How does an antibody grip a surface that mixes aromatic rings, charges and exposed backbone? That is the problem at this site on a HIT family protein from the Terrabacteria group, where a helix, a strand and nearby loops come together. Covering nonpolar surface generally pays, but a polar group that gives up its water needs a new partner.

Here is the target: MKLTCIFCDYTAIPEQKIIFENDWCVFLQMPQDILEGSGVIIPKAHKETVFDLSEAEWKATYTLLEKVKPYLDSHFLPAGYSVGWNCYQVGGQSIPHAHLHVIPRYADEPFAGKGIRNWFKNEANRRPGQRAY

And here is the starting antibody Fv: VH: QVQLQESGPGLVKPSETLSLTCTVSGFSISNFLMHWVRQAPGKGLEWLGVINHRGLTYYNTPFTSRLTISVDTSKNQFSLKLSSVTAADTAVYYCARLEIDYSVHWGQGTLVTVSS VL: EIVLTQSPDFQSVTPKEKVTITCRASQSVDGFLHWYQQKPDQSPKLLIKHVSKLDSGIPSRFSGSGSGTDFTLTINSLEAEDAATYYCQQDLSLPWTFGQGTKLEIK

The two are predicted to dock like this:
Amino acid sequence: MKLTCIFCDYTAIPEQKIIFENDWCVFLQMPQDILEGSGVIIPKAHKETVFDLSEAEWKATYTLLEKVKPYLDSHFLPAGYSVGWNCYQVGGQSIPHAHLHVIPRYADEPFAGKGIRNWFKNEANRRPGQRAY
Amino acid sequence: QVQLQESGPGLVKPSETLSLTCTVSGFSISNFLMHWVRQAPGKGLEWLGVINHRGLTYYNTPFTSRLTISVDTSKNQFSLKLSSVTAADTAVYYCARLEIDYSVHWGQGTLVTVSS
Amino acid sequence: EIVLTQSPDFQSVTPKEKVTITCRASQSVDGFLHWYQQKPDQSPKLLIKHVSKLDSGIPSRFSGSGSGTDFTLTINSLEAEDAATYYCQQDLSLPWTFGQGTKLEIK
């Protein structure tokens, strides 16, 4: 059993801010300059992915997201959002504790207008033997 | 030290455009959201809107058709224009940096009177 | 839009007495509730941030409490210099809003 999951012990990270909390979930934000305002909604219990959330945890995630967007609008004034889960190592999940990324986007980003699928649809990501279209 | 200073005409005729500039020193407006707030004589504080360093704005609902906030980061200034003014727009106008988790700074305020 | 309603609008008070001002939000503000003091002909001054945390340099006679939609500013032993108008303010969501103000005068 790994006891050092940073999201299981989310109160122990000095610069990480707990912005919202409800019965089952928290919204965490780390100050940063690239992806300014970016944060995650996590269940308090150790659940590996969104697929492992209880109905209560899923509803609690939704309830926090309803608060998170107005807060980010108010304090960061973004032009858009990217919201999503990475699940399992192949899906890009580096911490095996479910976390919903909420990422404010800004019109002056060099990558403004490029969404989640942009990286996955790159020709360099073609699986060996797949038919090209 | 941090200083915000409002400037512009103190008297504006009805139906014309009220125009103010906030000149900032002691910090770069490129690093903060900048706000306008007003206060009619004897009345409470009214939040008008906010701008980021790239010019993205949000205006309070009653002002969406008349208010323009703009920014000039090279001069460390941001400005307010309120079109089609009436006597109801007579107020002290404040520019402000309202960063609760850092520090809060208000300009000293400038009275704008709308009168013929 | 989150409407903040203060009570009372006006209060005449005696020095050294305890003063209580309330602020009610039309919906939960989740601790994003702040208090300002404004003296005549001056800019507003931040007193209390995040419900109960005193801003730097604010005397300890000021305190804040509350949660959800109901909040209170308390001045535990009023000083003459506390004669001012007090505003609650929320920054949870746009548009940011202020309460209508509570004016305190010294008897």
């Amino acid at each position: 059993m790994k006891l050092t999951c940073i999201f299981c012990d989310y109160t122990a990270i000095p610069e990480q801010k707990i912005i919202f909390e409800n019965d089952w979930c928290v919204f965490l934000q780390m100050p940063q300059d690239i992806l300014e305002g970016s944060g995650v909604i996590i269940p308090k219990a150790h659940k590996e992915t969104v697929f492992d959330l209880s109905e209560a945890e899923w509803k609690a995630t939704y309830t926090l997201l309803e608060k998170v967007k107005p807060y980010l609008d108010s304090h960061f004034l973004p032009a858009g959002y990217s919201v999503g889960w990475n699940c399992y190592q192949v899906g890009g999940q580096s911490i095996p504790h479910a976390h919903l990324h909420v990422i404010p986007r800004y019109a002056d980003e060099p990558f403004a207008g490029k969404g989640i699928r942009n990286w996955f649809k790159n020709e360099a990501n073609r699986r060996p033997g797949q038919r090209a279209y | 030290q941090v200083q915000l200073q409002e400037s512009g005409p103190g008297l504006v005729k009805p139906s014309e455009t009220l125009s103010l500039t906030c000149t900032v020193s002691g910090f770069s407006i490129s690093n903060f959201l900048m706000h306008w707030v007003r206060q009619a004589p004897g009345k409470g504080l009214e939040w008008l809107g906010v701008i980021n360093h790239r010019g993205l704005t949000y205006y309070n609902t009653p002002f969406t058709s008349r208010l323009t906030i703009s920014v000039d980061t090279s001069k460390n200034q941001f400005s307010l224009k309120l079109s089609s003014v009436t006597a109801a727009d007579t107020a002290v106008y404040y520019c402000a940096r309202l960063e609760i988790d850092y520090s809060v700074h208000w300009g000293q305020g400038t009275l704008v009177t709308v009168s013929s | 839009e989150i409407v903040l309603t203060q009570s009372p609008d006006f209060q005449s008070v005696t020095p050294k007495e305890k003063v209580t001002i309330t602020c009610r939000a039309s919906q939960s503000v989740d601790g994003f509730l702040h208090w300002y003091q404004q003296k005549p002909d001056q800019s507003p001054k931040l007193l209390i941030k995040h419900v109960s945390k005193l801003d730097s340099g604010i005397p300890s006679r000021f305190s804040g409490s509350g949660s959800g939609t109901d909040f209170t500013l308390t001045i535990n032993s009023l000083e003459a210099e506390d004669a001012a108008t007090y505003y609650c303010q929320q920054d949870l969501s746009l548009p940011w809003t202020f309460g209508q103000g509570t004016k305190l005068e010294i008897k």

Every structure and outcome that follows is computed, and none is measured in an experiment. Numbering is sequential along each chain. Antibody residues carry VH or VL, and all others belong to the target. Each design is made from, and compared with, the best so far, called the parent.

We begin with VH Tyr58Phe + VL Leu92Phe. VH Tyr58 grazes loop residue Leu77, while VL Leu92, in CDR-L3, rests on Phe20 and shares a backbone hydrogen bond with Tyr71. Predicted binding is unchanged, so the parent stays. VL Phe92 touches Phe20, Lys67 and Pro70 but lacks that hydrogen bond, perhaps an even trade.

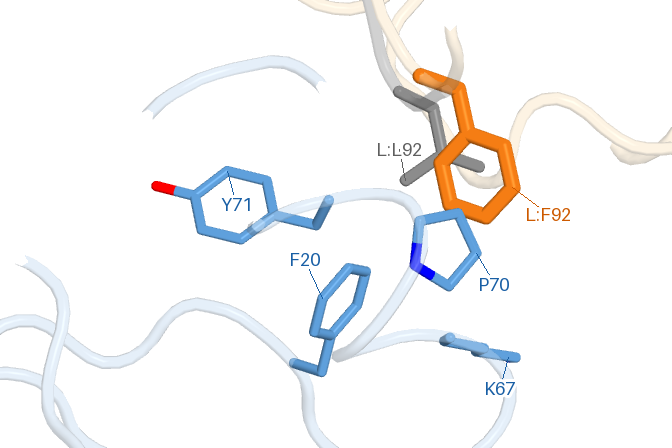
VL Leu92Phe, with the old side chain gray, the new one orange, and target Phe20, Lys67, Pro70 and Tyr71 blue. Throughout, dashed lines are the polar contacts of just the one model drawn; the text goes by what most predictions agree on, which may be fewer bonds.

Next, VL Phe32Ile replaces a CDR-L1 ring lying against Ile19, Phe20 and Tyr71. The modelled interaction gets weaker. No reliable pose emerges, but a smaller, branched side chain probably cannot span strand and helix as the ring does.

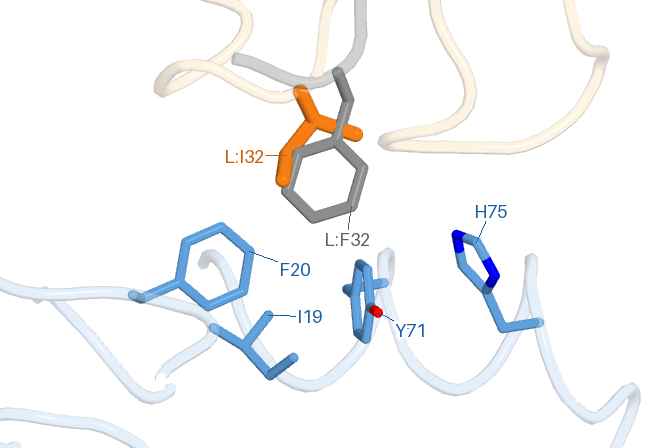
VL Phe32Ile beside target Ile19, Phe20, Tyr71 and His75.

VH Asn52Pro + VL Leu92Glu changes an asparagine that brushes Leu77 and the leucine on Phe20. The pair is predicted to be damaging, and its placement is uncertain. A charge beside Phe20 may be costly, or proline may distort CDR-H2.

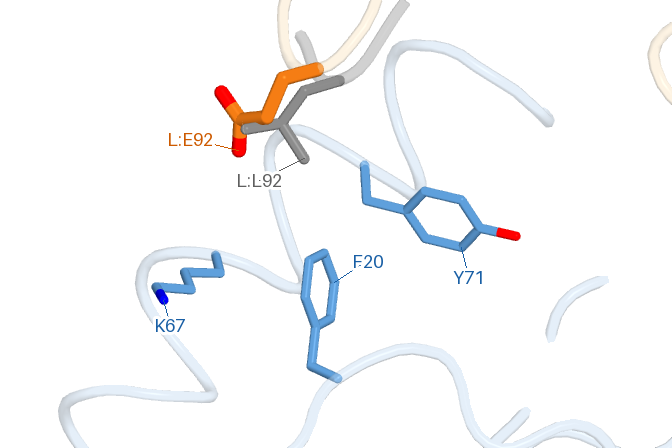
VL Leu92Glu, laid onto the parent's pose, with target Phe20, Lys67 and Tyr71.

Now consider VL Asp91Pro. The aspartate sits against His75, and its backbone hydrogen-bonds to Ser74 and His75. Predicted binding is reduced. Without a trustworthy pose, we can only infer that proline's ring constrains the backbone making those bonds.

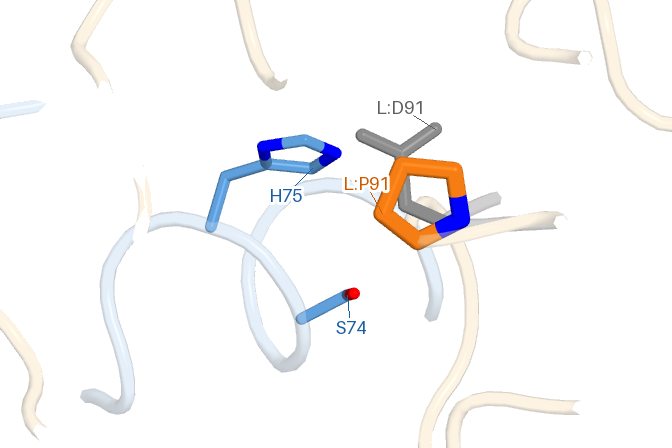
VL Asp91Pro, laid onto the parent's pose, with target Ser74 and His75.

In VH Arg54Lys + VL Leu94Tyr, the outgoing arginine forms a salt bridge with Asp108, and the leucine touches Ser74. This weakens the modelled interaction and leaves the new contacts unclear. Lysine's shorter reach or tyrosine's bulk could be responsible.

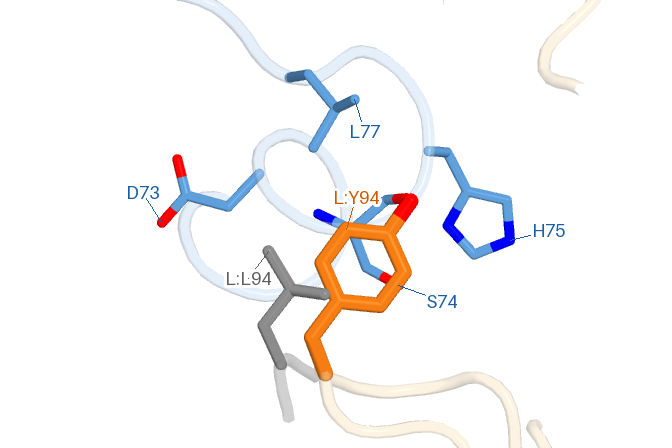
VL Leu94Tyr near target Asp73, Ser74, His75 and Leu77.

VL Ser93Ala + VL Trp96Ile alters a serine skimming Pro70 and Ser74, and a tryptophan hydrogen-bonded to Ser74. Predicted binding falls, with no dependable pose. Isoleucine's side chain cannot donate a hydrogen bond, a plausible cause that this pair does not isolate.

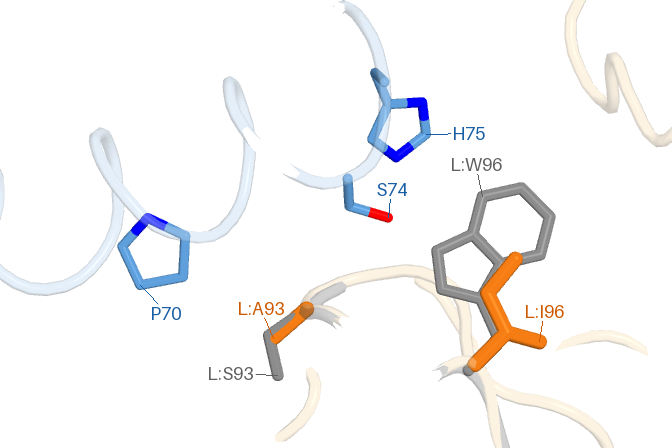
VL Ser93Ala + VL Trp96Ile with target Pro70, Ser74 and His75.

With VH Thr57Val + VL Asp30Lys, we change a threonine at the fringe of Leu77 and an aspartate that touches Phe20 and pairs with Lys67. The combination is predicted to be damaging. Its geometry is unresolved, though swapping a salt bridge for like charges is the likelier culprit.

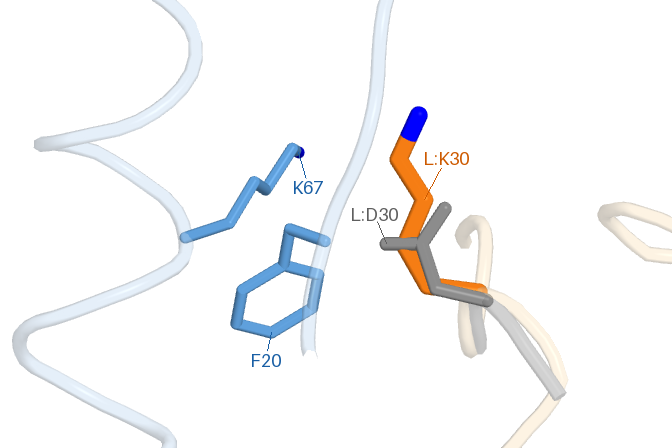
VL Asp30Lys beside target Phe20 and Lys67.

What about VL Trp96Tyr, which exchanges the ring hydrogen-bonded to Ser74 for another polar aromatic? Predicted binding is reduced, and no pose is convincing. Tyrosine can donate a hydrogen bond, so the donor's position or the side chain's shape may matter.

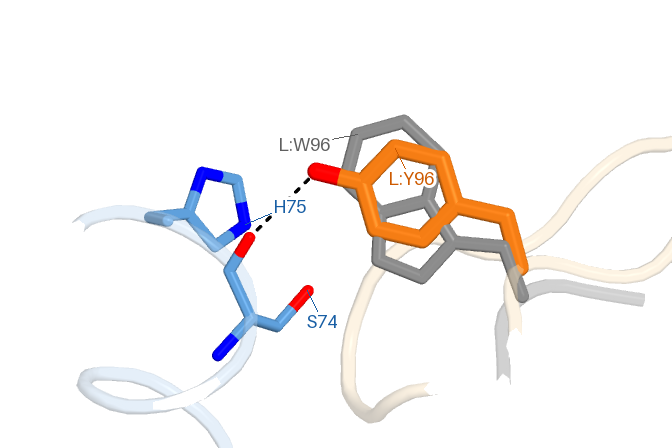
VL Trp96Tyr beside target Ser74 and His75.

VL Phe32Val returns to the ring on Ile19, Phe20 and Tyr71. The modelled interaction gets weaker, without a settled pose. Valine and isoleucine together suggest that hydrophobicity alone cannot replace the broad, flat ring.

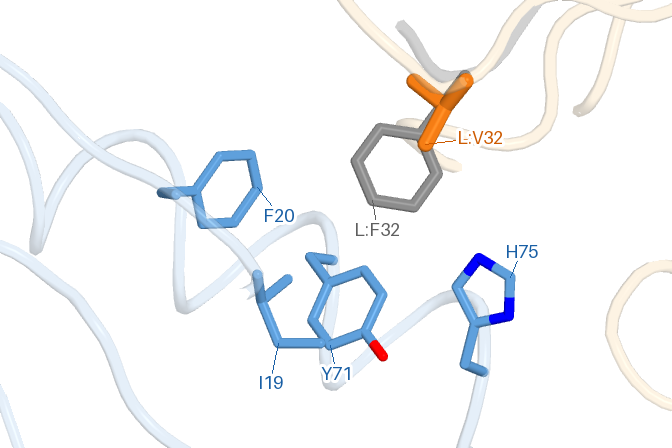
VL Phe32Val, laid onto the parent's pose, with target Ile19, Phe20, Tyr71 and His75.

VH Thr57Ser + VL Ser93Trp changes the threonine grazing Leu77 and the serine grazing Pro70 and Ser74. Predicted binding is greatly improved, and this becomes the parent. VL Trp93 lies against Pro70, while VH Ser57 makes no lasting contact. VL Leu92 trades Phe20 for Pro70 and Tyr71, and its backbone gains a bond to Ser74 as VL Asp91 loses one. Aromatic faces suit proline rings, so tryptophan is the likelier contributor, though neither mutation is tested alone.

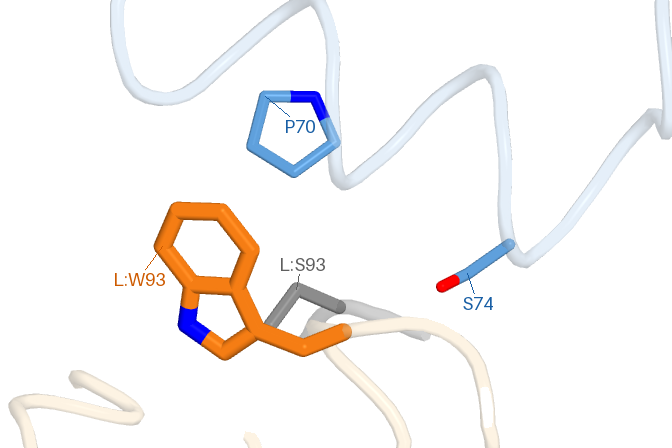
VL Ser93Trp with target Pro70 and Ser74.

VH His53Lys alters a CDR-H2 residue with no stable target contact. It is predicted to be advantageous and is carried forward. The lysine has no steady partner either, but VH Leu33 reaches Phe76, and VH Asn52 meets Leu77 and hydrogen-bonds to its backbone, while VL Leu92 leaves Pro70. The benefit may therefore be indirect.

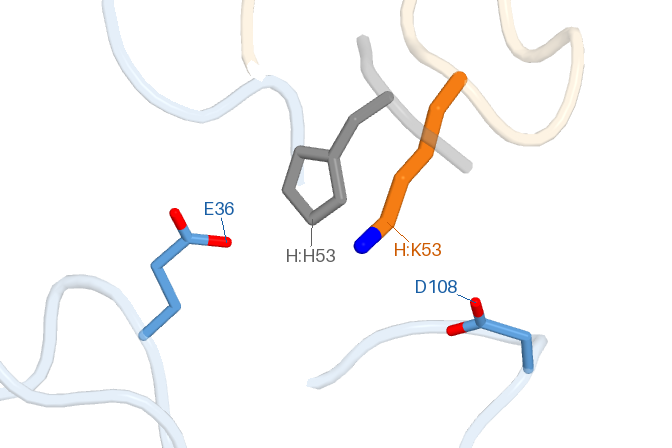
VH His53Lys with target Glu36 and Asp108.

In VH Leu56Ala + VL Gly31Arg, the leucine covers Leu77 and Ala79, and the glycine has no regular partner. The modelled interaction gets stronger, giving a new parent. VL Arg31 hydrogen-bonds to the backbone of Ile19, while VH Ala56 only brushes Leu77. The recently gained Phe76 contact and Leu77 hydrogen bond disappear. Reaching the strand may help, as may less bulk against the loop, but we cannot separate the two.

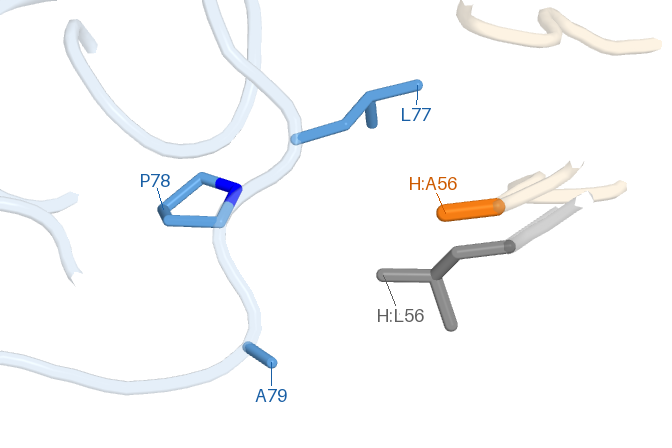
VH Leu56Ala beside target Leu77, Pro78 and Ala79.

VH Lys53Gly + VL Arg31Tyr replaces a lysine that, in this parent, forms a salt bridge with Glu36, and the arginine bonded to Ile19. The pair is predicted to be tolerated, and the parent stays. VL Tyr31 keeps the backbone bond and leans on Ile19, while Glu36 loses its bridges to VH positions 53 and 54. Added packing may offset that loss, or the bridges may be worth little.

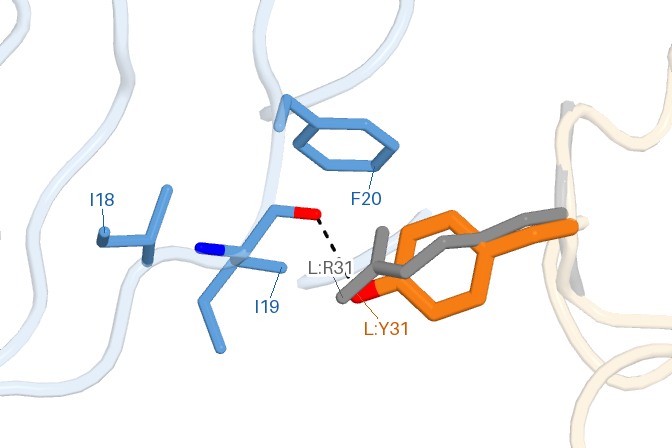
VL Arg31Tyr along target Ile18, Ile19 and Phe20.

VL Arg31Gly + VL Trp96Arg changes the arginine on Ile19 and the tryptophan that bonds to Ser74 and also touches His75. Predicted binding is unchanged, so neither mutation is kept. VL Arg96 hydrogen-bonds to Ser74, including its backbone. VL Phe32 gains His75, and VL Asp91 regains its Ser74 bond. Lost are the Ile19 bond, the bridge from VH Arg54 to Glu36, and backbone bonds from VL Leu92 and VL Leu94 to Ser74. Flexible arginine perhaps places a donor where tyrosine cannot, although the two are tested in different parents.

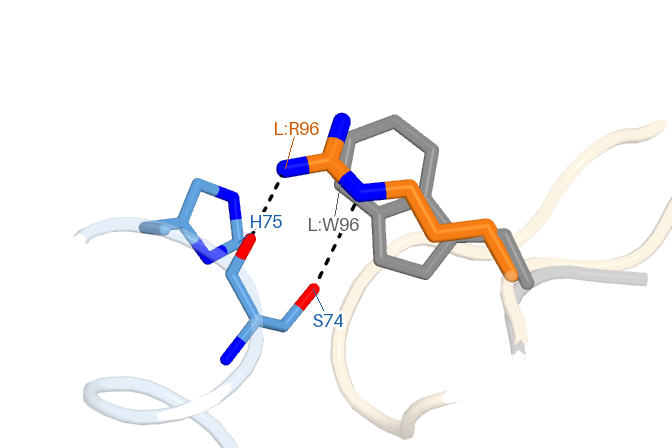
VL Trp96Arg beside target Ser74 and His75.

Now take VH Asn52Ile + VL Arg31Lys, where the old residues contact Leu77 and the Ile19 backbone, respectively. Predicted binding is sharply reduced. Both replacements preserve those contacts, yet VL Trp96 loses its hold on Ser74 and His75. That loss may matter, but the local contacts do not explain it.

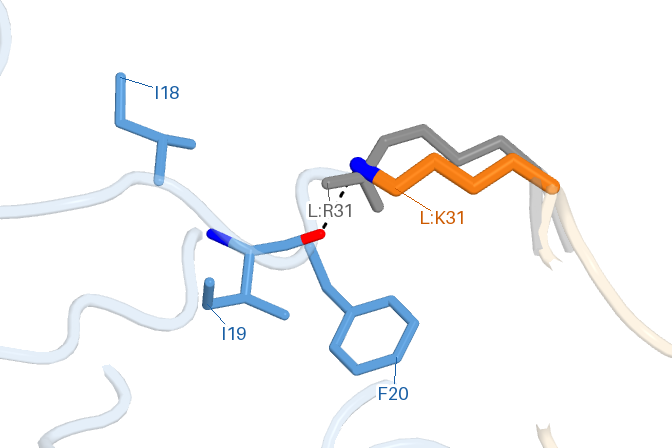
VL Arg31Lys along target Ile18, Ile19 and Phe20.

VH Leu33Ile + VL Asp30Gly changes a CDR-H1 leucine on His75 and Leu77, and the aspartate on Phe20 and Lys67. The modelled interaction gets much weaker. VH Ile33 retains only His75, and VL Gly30 has no steady contact. The pose shifts, VL Leu94 leaves Asp73, and both it and VL Leu92 lose backbone bonds to Ser74. The missing salt bridge, the altered branching or both could be responsible.

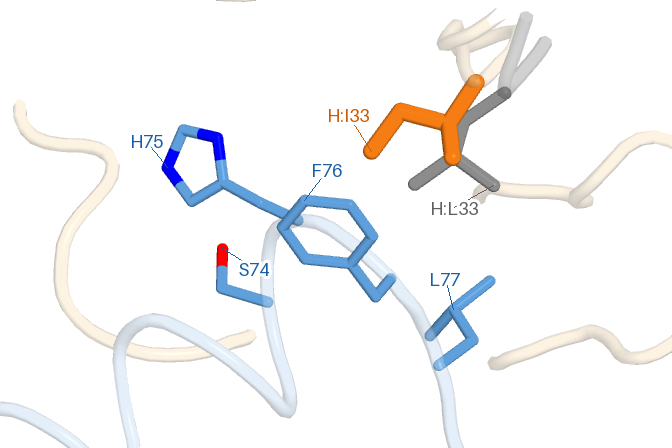
VH Leu33Ile with target Ser74, His75, Phe76 and Leu77.

The best design overall thus carries VH His53Lys + VH Leu56Ala + VH Thr57Ser + VL Gly31Arg + VL Ser93Trp. Its interface is modelled with confidence, and its predicted binding is far better than at the start.

Here is its sequence: VH: QVQLQESGPGLVKPSETLSLTCTVSGFSISNFLMHWVRQAPGKGLEWLGVINKRGASYYNTPFTSRLTISVDTSKNQFSLKLSSVTAADTAVYYCARLEIDYSVHWGQGTLVTVSS VL: EIVLTQSPDFQSVTPKEKVTITCRASQSVDRFLHWYQQKPDQSPKLLIKHVSKLDSGIPSRFSGSGSGTDFTLTINSLEAEDAATYYCQQDLWLPWTFGQGTKLEIK

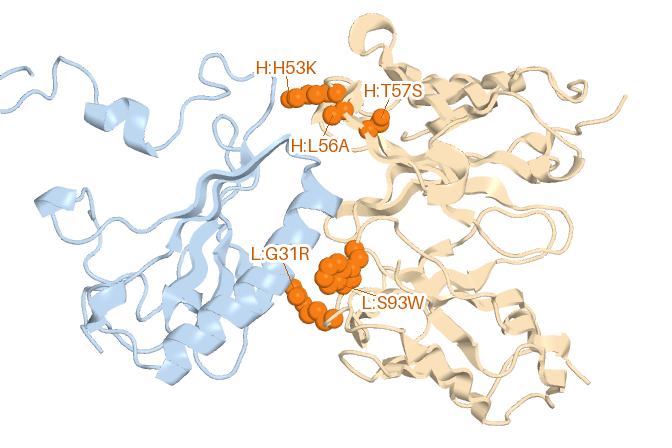
The whole final complex, with the target pale blue, the antibody pale orange and side chains that differ from the start as orange spheres.

So what does this target want? The predictions favor CDR-L3 running along the helix, with its backbone bonded to Ser74 and His75, a nonpolar residue at VL 92, and tryptophan at VL 93 against Pro70, introduced together with VH Ser57. VL 96 appears to need a well-placed donor for Ser74: tryptophan or, in one combination, arginine. Toward the strand, they favor phenylalanine at VL 32 on Phe20 and Tyr71, and aspartate at VL 30 opposite Lys67, while VL 31 is more permissive.

On the other chain, the favored arrangement has VH Leu33, VH Val50 and VH Asn52 around Leu77, room for alanine at VH 56, and positive side chains at VH 53 and VH 54 near Glu36 and Asp108, though the Glu36 bridges seem dispensable.

The predictions argue against small branched residues at VL 32, proline at VL 91 and tyrosine at VL 96. With less certainty, because the mutations come in pairs, they also discourage removing the acid at VL 30, adding one at VL 92, placing isoleucine at VL 96, and replacing VH Leu33 or VH Asn52.